Student: The target is a bacterial DUF2007 domain-containing protein: MKKVAVVENRFEADLVRDALEREGISCVIRSYEDTAYDGIYVLQKGWGAILVSEEDEARAEEILQELRRSWRRDR
The starting antibody Fv, numbered sequentially along each chain, is: VH: QVQLKESGPGLVAPSQSLSITCTVSGFSLTDRNVHWVRQPPGKGLEWLGIIFTSGNTDYDSALMSRLSISKDNSKSQVFLKMNSLQSTDTAMYYCASEAGIGTVEMAYWGQGTLVTVSA VL: DVLMTQTPLSLPVSLGDQASISCRSSQILESQFGPIELEWYLQKPGQSPKLLIYKISNRFSGVPDRFSGSGSGTDFTLKISGVEAEDLGVYYCFQTGGDSDTFGGGTQLEIK

Predicted starting complex, target first:
């Protein structure tokens, strides 16, 4: 499994998952919310990570580049 | 082999519109994003915008009010349109494609087409 | 928007020297939804730009291993070990990790 994104909250995680699944890419969301209580872990790694298979990594990264540009414009 | 070739009008009068066609071969426009970049004579590269495989677009914020990118997947063509031309829009215009391996934005470039905006 | 500042503007070197080109962003380039897209391009006189480095440090296919990229945050560097005559031209950094897509202003590599 390869990390392709760091997300800041559950809403962003769901947006990323929905975008990947629309393109037929399965992913795993790993939240760091319940890990170590110290802020260093969350600040360095963010709220959570999105993982995909190695086979899907390159295409997932392209989908996320488009999502990032759209997300920034629409906010 | 990946190739891109720009075709534009050459000389255009101020206040008119620019239309440039980028014809691609060696890949499908459903598989790779295409960028537009320009370079005024003697100056640096300026990113203009991107069209995604999906057909969605994104543009430089200063130009977005007068810039439009579209494509025809079946003809392997990407189109750049810019309205309200000024002399400062004189530049070499390039299209460039990604490598098709995700994270490489502008791996292959056309040779460029010079557009001169002059009264 | 992100401003990318390249230094130096002009870099005269002798053949065989090491060259170092800096690119500094006005914002920390964070990867919110994916990897940091910081790339380096070479434009030789009279030619279209050519990709050298992507994702900060990865050489594109066919690029000699004398080229290396590094950096994080706001500071990024392209190094050329053993400059050759074919390396002449203008080098540009390019980024998509901030709130815009931006080229640096360019660094002209000159052989004395």
């Amino acid at each position: 499994m390869k990390k392709v994104a760091v997300v800041e909250n559950r809403f962003e995680a769901d947006l990323v998952r929905d975008a990947l699944e629309r393109e037929g890419i399965s992913c795993v969301i790993r939240s760091y919310e319940d890990t170590a209580y110290d802020g260093i872990y969350v600040l360095q790694k963010g709220w959570g990570a999105i993982l995909v298979s190695e086979e899907d990594e390159a295409r997932a990264e392209e989908i996320l580049q488009e999502l990032r540009r759209s997300w920034r414009r629409d906010r | 082999q990946v190739q891109l070739k720009e075709s534009g009008p050459g000389l255009v009068a101020p206040s008119q519109s620019l239309s440039i066609t980028c014809t691609v071969s060696g890949f499908s426009l459903t598989d790779r994003n295409v960028h537009w970049v320009r370079q005024p004579p003697g100056k640096g590269l300026e990113w203009l915008g991107i069209i995604f495989t999906s057909g969605n677009t994104d543009y430089d914020s200063a130009l977005m009010s007068r810039l439009s990118i579209s494509k025809d997947n079946s003809k392997s063509q990407v189109f750049l349109k810019m309205n309200s031309l000024q002399s400062t829009d004189t530049a070499m215009y390039y299209c460039a494609s990604e490598a098709g391996i995700g994270t490489v934005e502008m791996a292959y470039w056309g040779q460029g087409t010079l557009v001169t905006v002059s009264a | 928007d992100v401003l990318m500042t390249q230094t130096p503007l002009s870099l005269p070197v002798s053949l065989g020297d090491q060259a170092s080109i800096s690119c500094r962003s006005s914002q920390i380039l964070e990867s919110q939804f994916g990897p940091i897209e910081l790339e380096w391009y070479l434009q030789k006189p009279g030619q279209s730009p050519k990709l050298l480095i992507y994702k900060i440090s990865n050489r594109f296919s066919g690029v000699p291993d004398r080229f290396s990229g590094s950096g994080s945050g706001t500071d990024f560097t392209l190094k050329i070990s053993g400059v050759e005559a074919e390396d002449l031209g203008v080098y540009y950094c390019f980024q998509t990790g901030g709130d815009s897509d931006t080229f640096g202003g360019g660094t002209q590599l000159e052989i004395k």

Tutor: All structures and binding changes here come from computational predictions, not measurements.

Student: Should heavy D58E be considered a gain-of-binding variant?

Tutor: No, predicted binding is neutral. In CDR-H2, the longer acid keeps the salt bridge to the target's R73 and still rests against R69, so either length seems to serve. The parent stays.

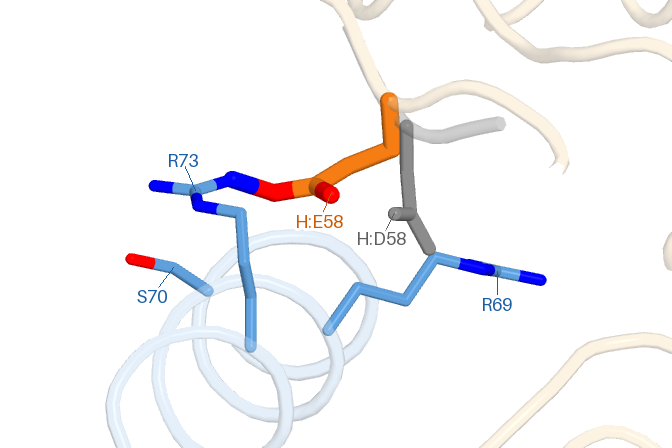
Heavy D58E near R69 and R73, with the old side chain gray, the new one orange and the target's residues blue. Dashes in these pictures mark polar contacts in a single prediction; some don't hold up in repeat predictions, and the text doesn't count them.

Student: Does heavy N56E with heavy Y59E bind more tightly or more loosely than the parent?

Tutor: More loosely, by prediction. In CDR-H2, N56 hydrogen-bonds to the target's E66, while Y59 has no stable contact. An acid facing E66 may be repelled, but the design has no reliable pose to confirm that.

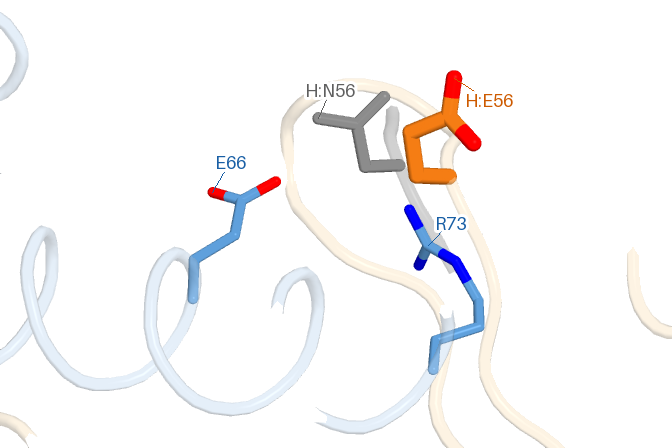
Heavy N56E near the target's E66 and R73.

Student: Which way do heavy F52K and heavy E105T shift affinity?

Tutor: Downward, in the prediction. F52 in CDR-H2 lies against the target's E66 and R69, and E105 in CDR-H3 pairs with R69. Removing ring and charge together may leave that arginine poorly held, though the new pose is uncertain.

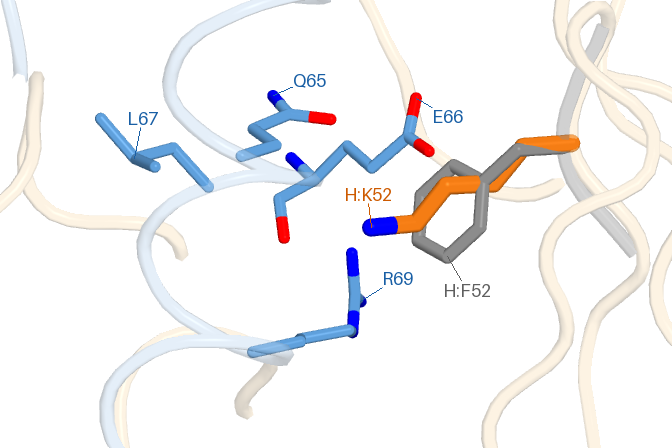
Heavy F52K, laid onto the parent's pose, near the target's E66 and R69.

Student: Is heavy G102S with light D99H a gain-of-binding design?

Tutor: No, it is predicted to lose binding. The backbone of G102 in CDR-H3 hydrogen-bonds to the target's E62, and D99 in CDR-L3 only grazes R72. Without a dependable pose, neither substitution can be singled out.

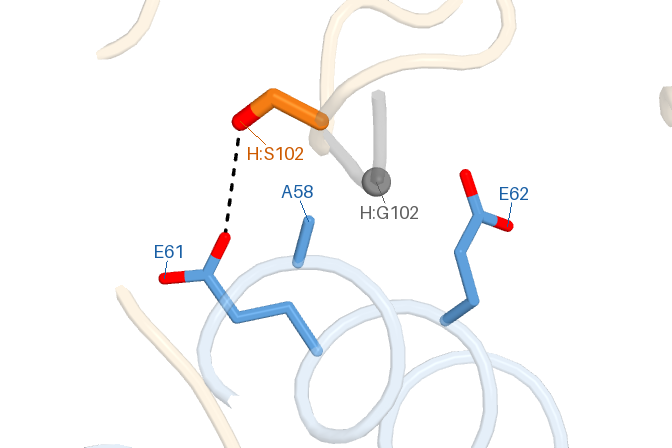
Heavy G102S near the target's A58, E61 and E62.

Student: Is binding tighter or looser with heavy E105G and light K55R?

Tutor: Neither; it is predicted to bind about as well. Arginine in CDR-L2 keeps the lysine's salt bridge to the target's E61. Glycine gives up the bridge to R69, while new hydrogen bonds from heavy E98 to Q65 and light T96 to R72 may compensate. The parent stays.

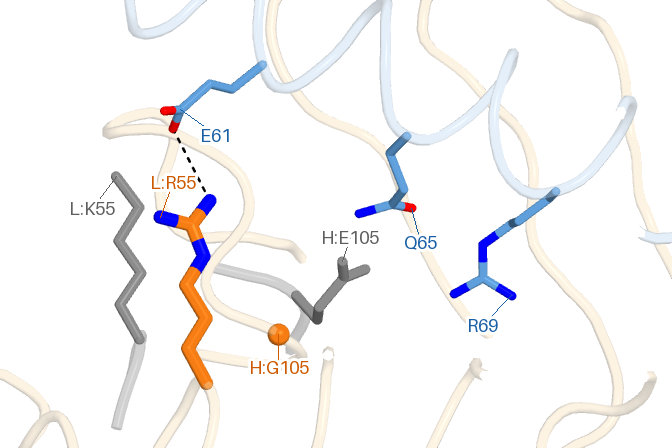
Light K55R and heavy E105G near the target's E61, Q65 and R69.

Student: Predict the direction for heavy G102S with light G34Y, E37S and G97N.

Tutor: Downward; affinity likely drops. Besides heavy G102's bond to the target's E62, light G34 brushes V4 and A5, while light E37 and G97 have no lasting contact. Replacing glycines may crowd or stiffen the loops, but no trustworthy pose emerges.

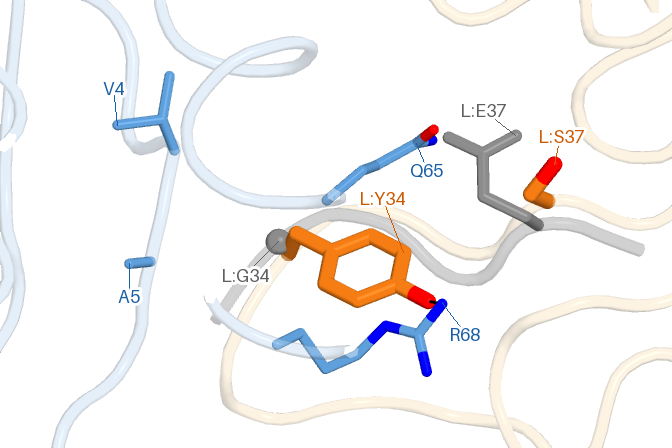
Light G34Y and E37S near the target's V4, A5, Q65 and R68.

Student: Do heavy S54F and G102D make a gain-of-binding variant?

Tutor: No, the predicted loss is large, and the pose is unresolved. Phenylalanine cannot make the hydrogen bond that S54 in CDR-H2 offers the target's E66, and aspartate puts an acid near E62. Either could contribute.

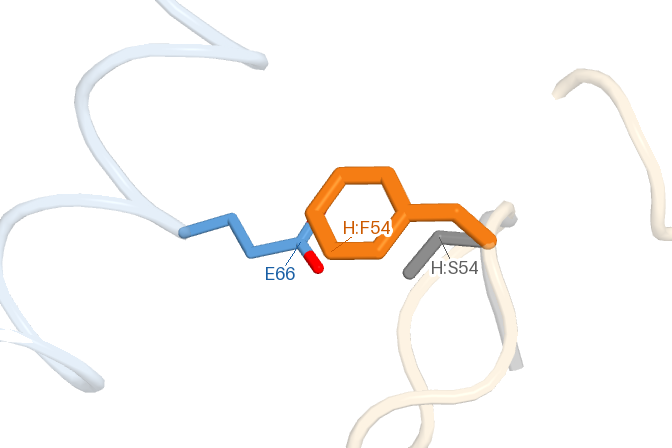
Heavy S54F, laid onto the parent's pose, near the target's E66.

Student: Does heavy D58E with light Q32N, E37S and D101E bind more tightly or more loosely?

Tutor: More loosely, as modelled, with no settled pose. D58E alone is neutral, which points toward the light substitutions. Q32 touches the target only faintly and E37 not consistently, but D101 in CDR-L3 bridges to R69 and R72. Lengthening it might disturb that fit.

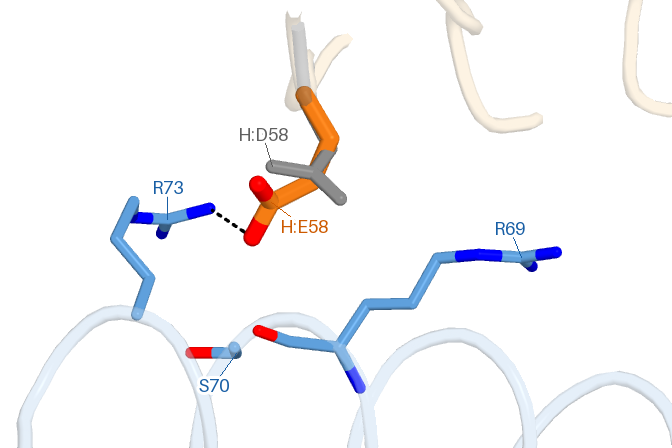
Heavy D58E near the target's R69, S70 and R73.

Student: Where do heavy I101G and light S31E move affinity?

Tutor: Upward; affinity likely rises, and this becomes the parent. Heavy 101 in CDR-H3 skims the target's A58 and E62 before and after. Light 31 in CDR-L1 stays by V6 and now approaches K3, whose charge could favor an acid. Such faint contacts do not really explain the gain.

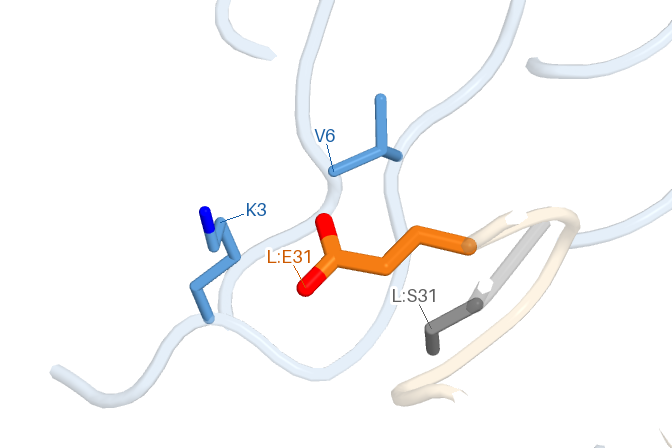
Light S31E near the target's K3 and V6.

Student: Should heavy N33S with light T96S count as gain-of-binding?

Tutor: Yes, it gains predicted binding, and both carry forward. Heavy S33 in CDR-H1 keeps the hydrogen bond to the target's Q65, which heavy F52 and E98 now also engage. Light S96 in CDR-L3 keeps a backbone bond to R72 but gives up contact with R68 and R69. Smaller side chains may let the loops settle better.

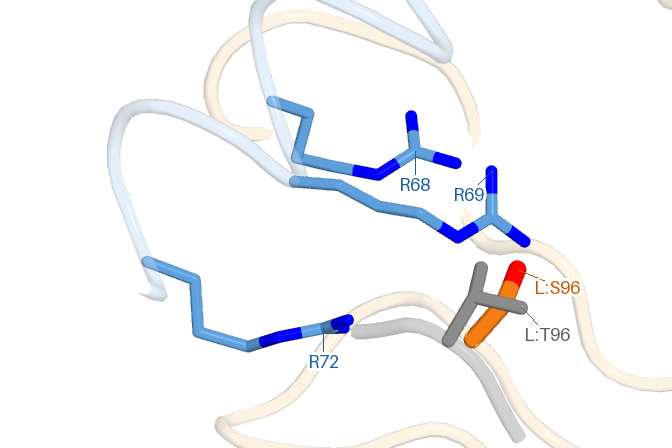
Light T96S near the target's R68, R69 and R72.

Student: Tighter or looser with heavy F52D and G102N?

Tutor: Much looser, in the prediction. F52 covers the target's Q65, E66 and R69, and aspartate would swap that broad surface for a charge beside E66. G102's bond to E62 may suffer too, but the pose is too uncertain to tell.

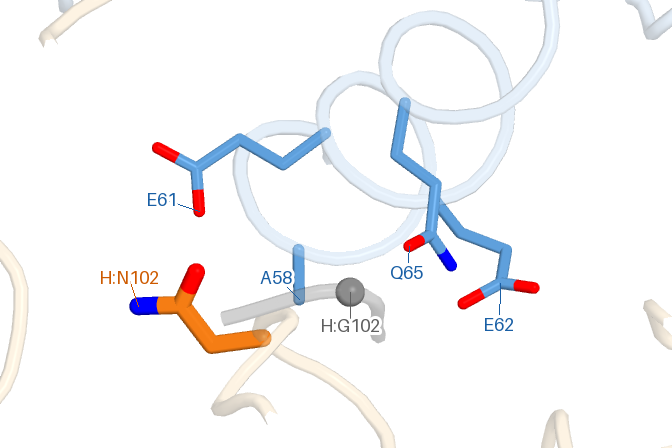
Heavy G102N, laid onto the parent's pose, near the target's E61, E62 and Q65.

Student: Which direction for heavy F52N with light E31Q, S96Q and S100Y?

Tutor: Sharply downward, by prediction, with no credible pose. The heavy ring goes again, as does the charge that light E31 now pairs with the target's K3. Light S96 and S100 bind R72 through their backbones, an arrangement that bulkier residues might upset.

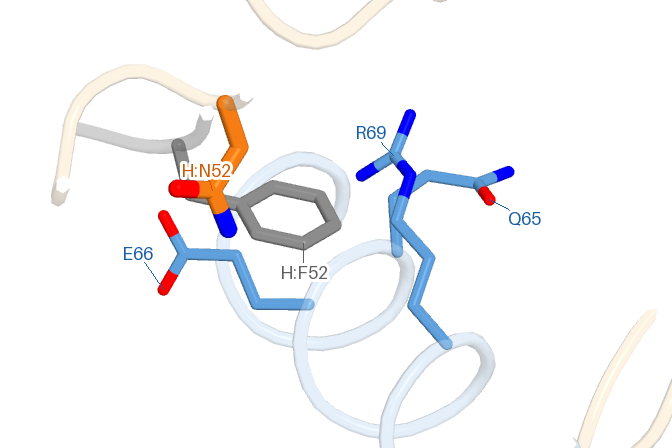
Heavy F52N near the target's Q65, E66 and R69.

Student: Is heavy E98S a gain-of-binding variant?

Tutor: Yes, it is predicted to gain, and becomes the parent. E98 in CDR-H3 hydrogen-bonds to the target's Q65 but sits close to the like-charged E62. Serine hydrogen-bonds to E62 instead, and the backbone of heavy S33 joins in. Trading repulsion for a bond probably outweighs the lost contacts, including light E31's bridge to K3.

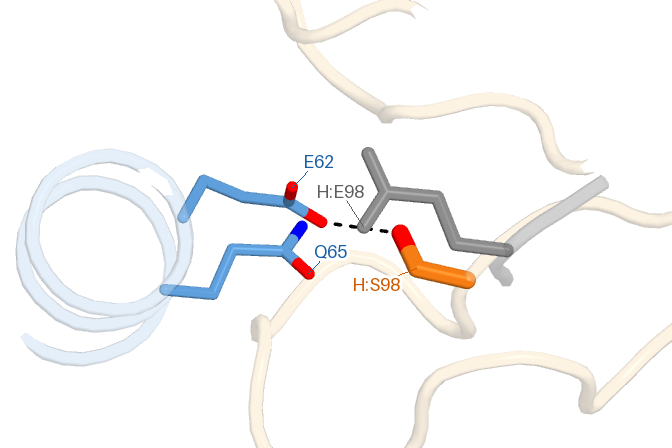
Heavy E98S near the target's E62 and Q65.

Student: Does heavy E105P bind more tightly or more loosely?

Tutor: More loosely, as computed. The salt bridge to the target's R69 disappears, and heavy S33 loses its bonds to E62 and Q65, although heavy D58 picks up R69. Since glycine was tolerated here alongside light K55R, proline's rigidity may matter as well as the missing charge.

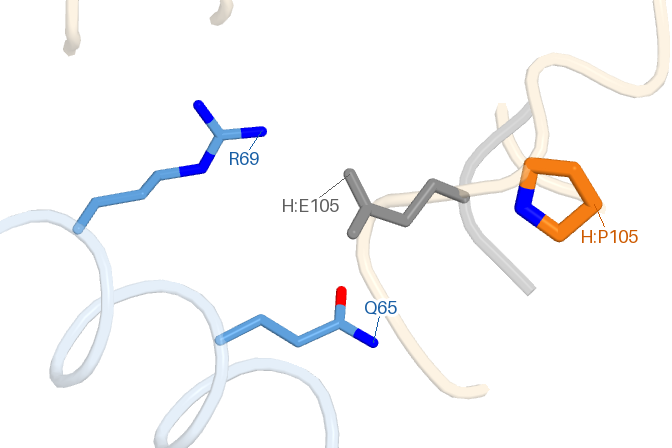
Heavy E105P near the target's Q65 and R69.

Student: Predict the shift for heavy F52Y with light Q32F, P35N and I56V.

Tutor: Upward; affinity likely rises, and all four carry forward. Heavy Y52 keeps a ring on the target's Q65 and E66 but leaves R69. Light F32 trades hydrogen bonds to E12, R68 and W71 for packing against R68, R72 and R75, whose flat, charged ends suit an aromatic face. Light F33 gains A5 and L64, and light E31 pairs with K45. Light 35 and 56 make no stable contact either way. No substitution is isolated, so none takes the credit.

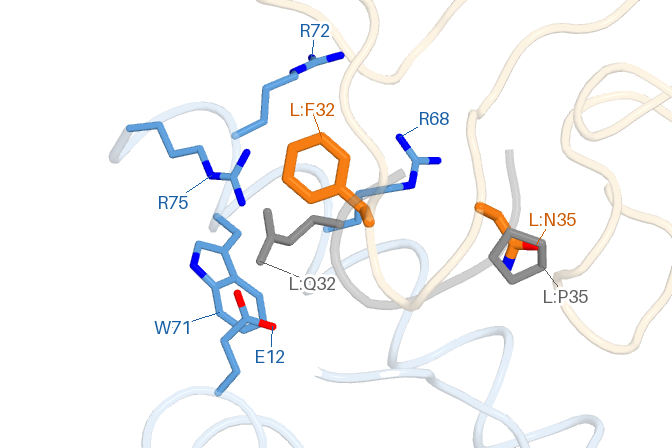
Light Q32F and P35N near the target's R68, W71, R72 and R75.

Student: Is heavy R32K with G102D gain-of-binding?

Tutor: No, predicted binding is neutral, so the parent stays. Position 32 in CDR-H1 only grazes the target's E62 either way, and 102 now just skims E61, though light E37 loses a bridge to R68. Glycine at 102 therefore seems dispensable, at least in this parent.

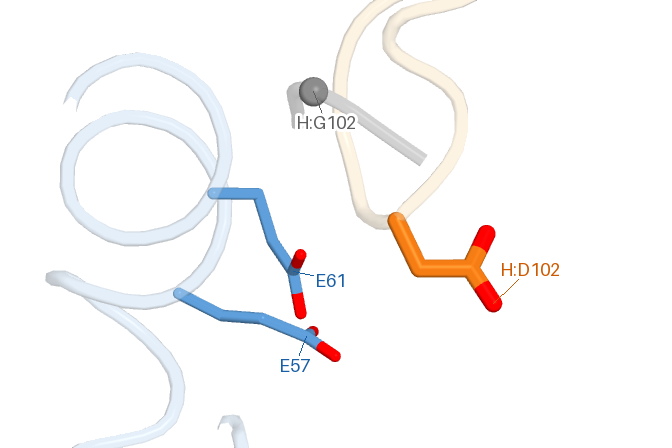
Heavy G102D, with the parent laid onto the new pose, near the target's E57 and E61.

Student: Tighter or looser with heavy Y52F and G101I plus light F32P and S96T?

Tutor: Far looser, by prediction. Heavy F52 and light T96 regain the target's R69, and heavy I101 leans on E61. But T96 loses its bonds to R68, and light P32 contacts R68 and W71 while abandoning R72 and R75. Light E30 and E31 lose their bridges to R75 and K45. A rearranged CDR-L1 could be responsible, though the three reversions may also cost.

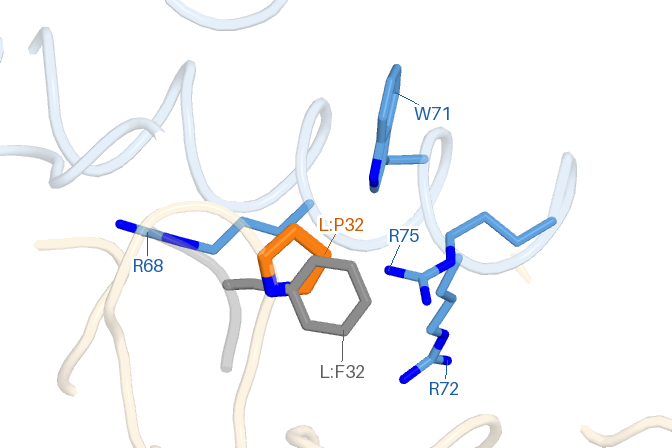
Light F32P near the target's R68, W71, R72 and R75.

Student: Which design is best overall?

Tutor: The one with heavy N33S, F52Y, E98S and I101G and light S31E, Q32F, P35N, I56V and T96S. It has a confidently modelled interface and is predicted to bind far better than the start: VH: QVQLKESGPGLVAPSQSLSITCTVSGFSLTDRSVHWVRQPPGKGLEWLGIIYTSGNTDYDSALMSRLSISKDNSKSQVFLKMNSLQSTDTAMYYCASSAGGGTVEMAYWGQGTLVTVSA VL: DVLMTQTPLSLPVSLGDQASISCRSSQILEEFFGNIELEWYLQKPGQSPKLLIYKVSNRFSGVPDRFSGSGSGTDFTLKISGVEAEDLGVYYCFQSGGDSDTFGGGTQLEIK

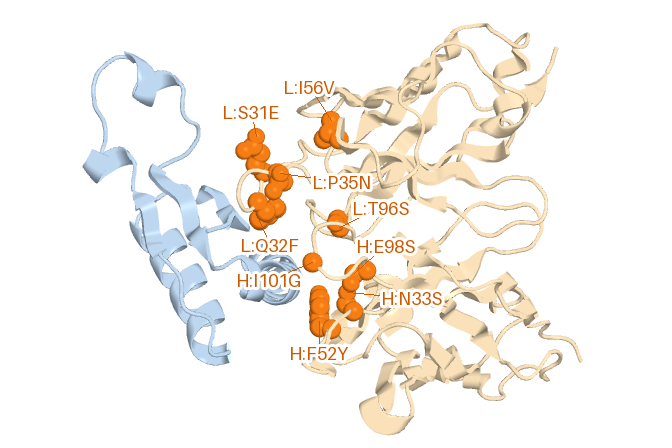
The final complex, target pale blue and binder pale orange, with side chains that differ from the start as orange spheres.

Student: What does this target want from a binder?

Tutor: The predictions favor matching a helix that runs from acidic to basic. The target's E62, Q65 and E66 suit small, neutral hydrogen-bonders at heavy 33, 54, 56 and 98, with an aromatic ring at heavy 52. Its R68, R69, R72, R73 and R75 suit acids at heavy 58 and 105 and light 30, 37 and 101, backbone bonds from small residues at light 96, 98 and 100, and a ring at light 32. Light F33, never varied, fills the hydrophobic patch of A5, V16, L64, L67 and W71.

The clearest things to avoid are an acid at heavy 98, beside the target's E62, and proline at heavy 105. The predictions also disfavor a nonaromatic heavy 52, an acid or bulky hydrophobe at heavy 56 or 54 respectively, and larger residues in CDR-L3, though those lessons come only from combined substitutions.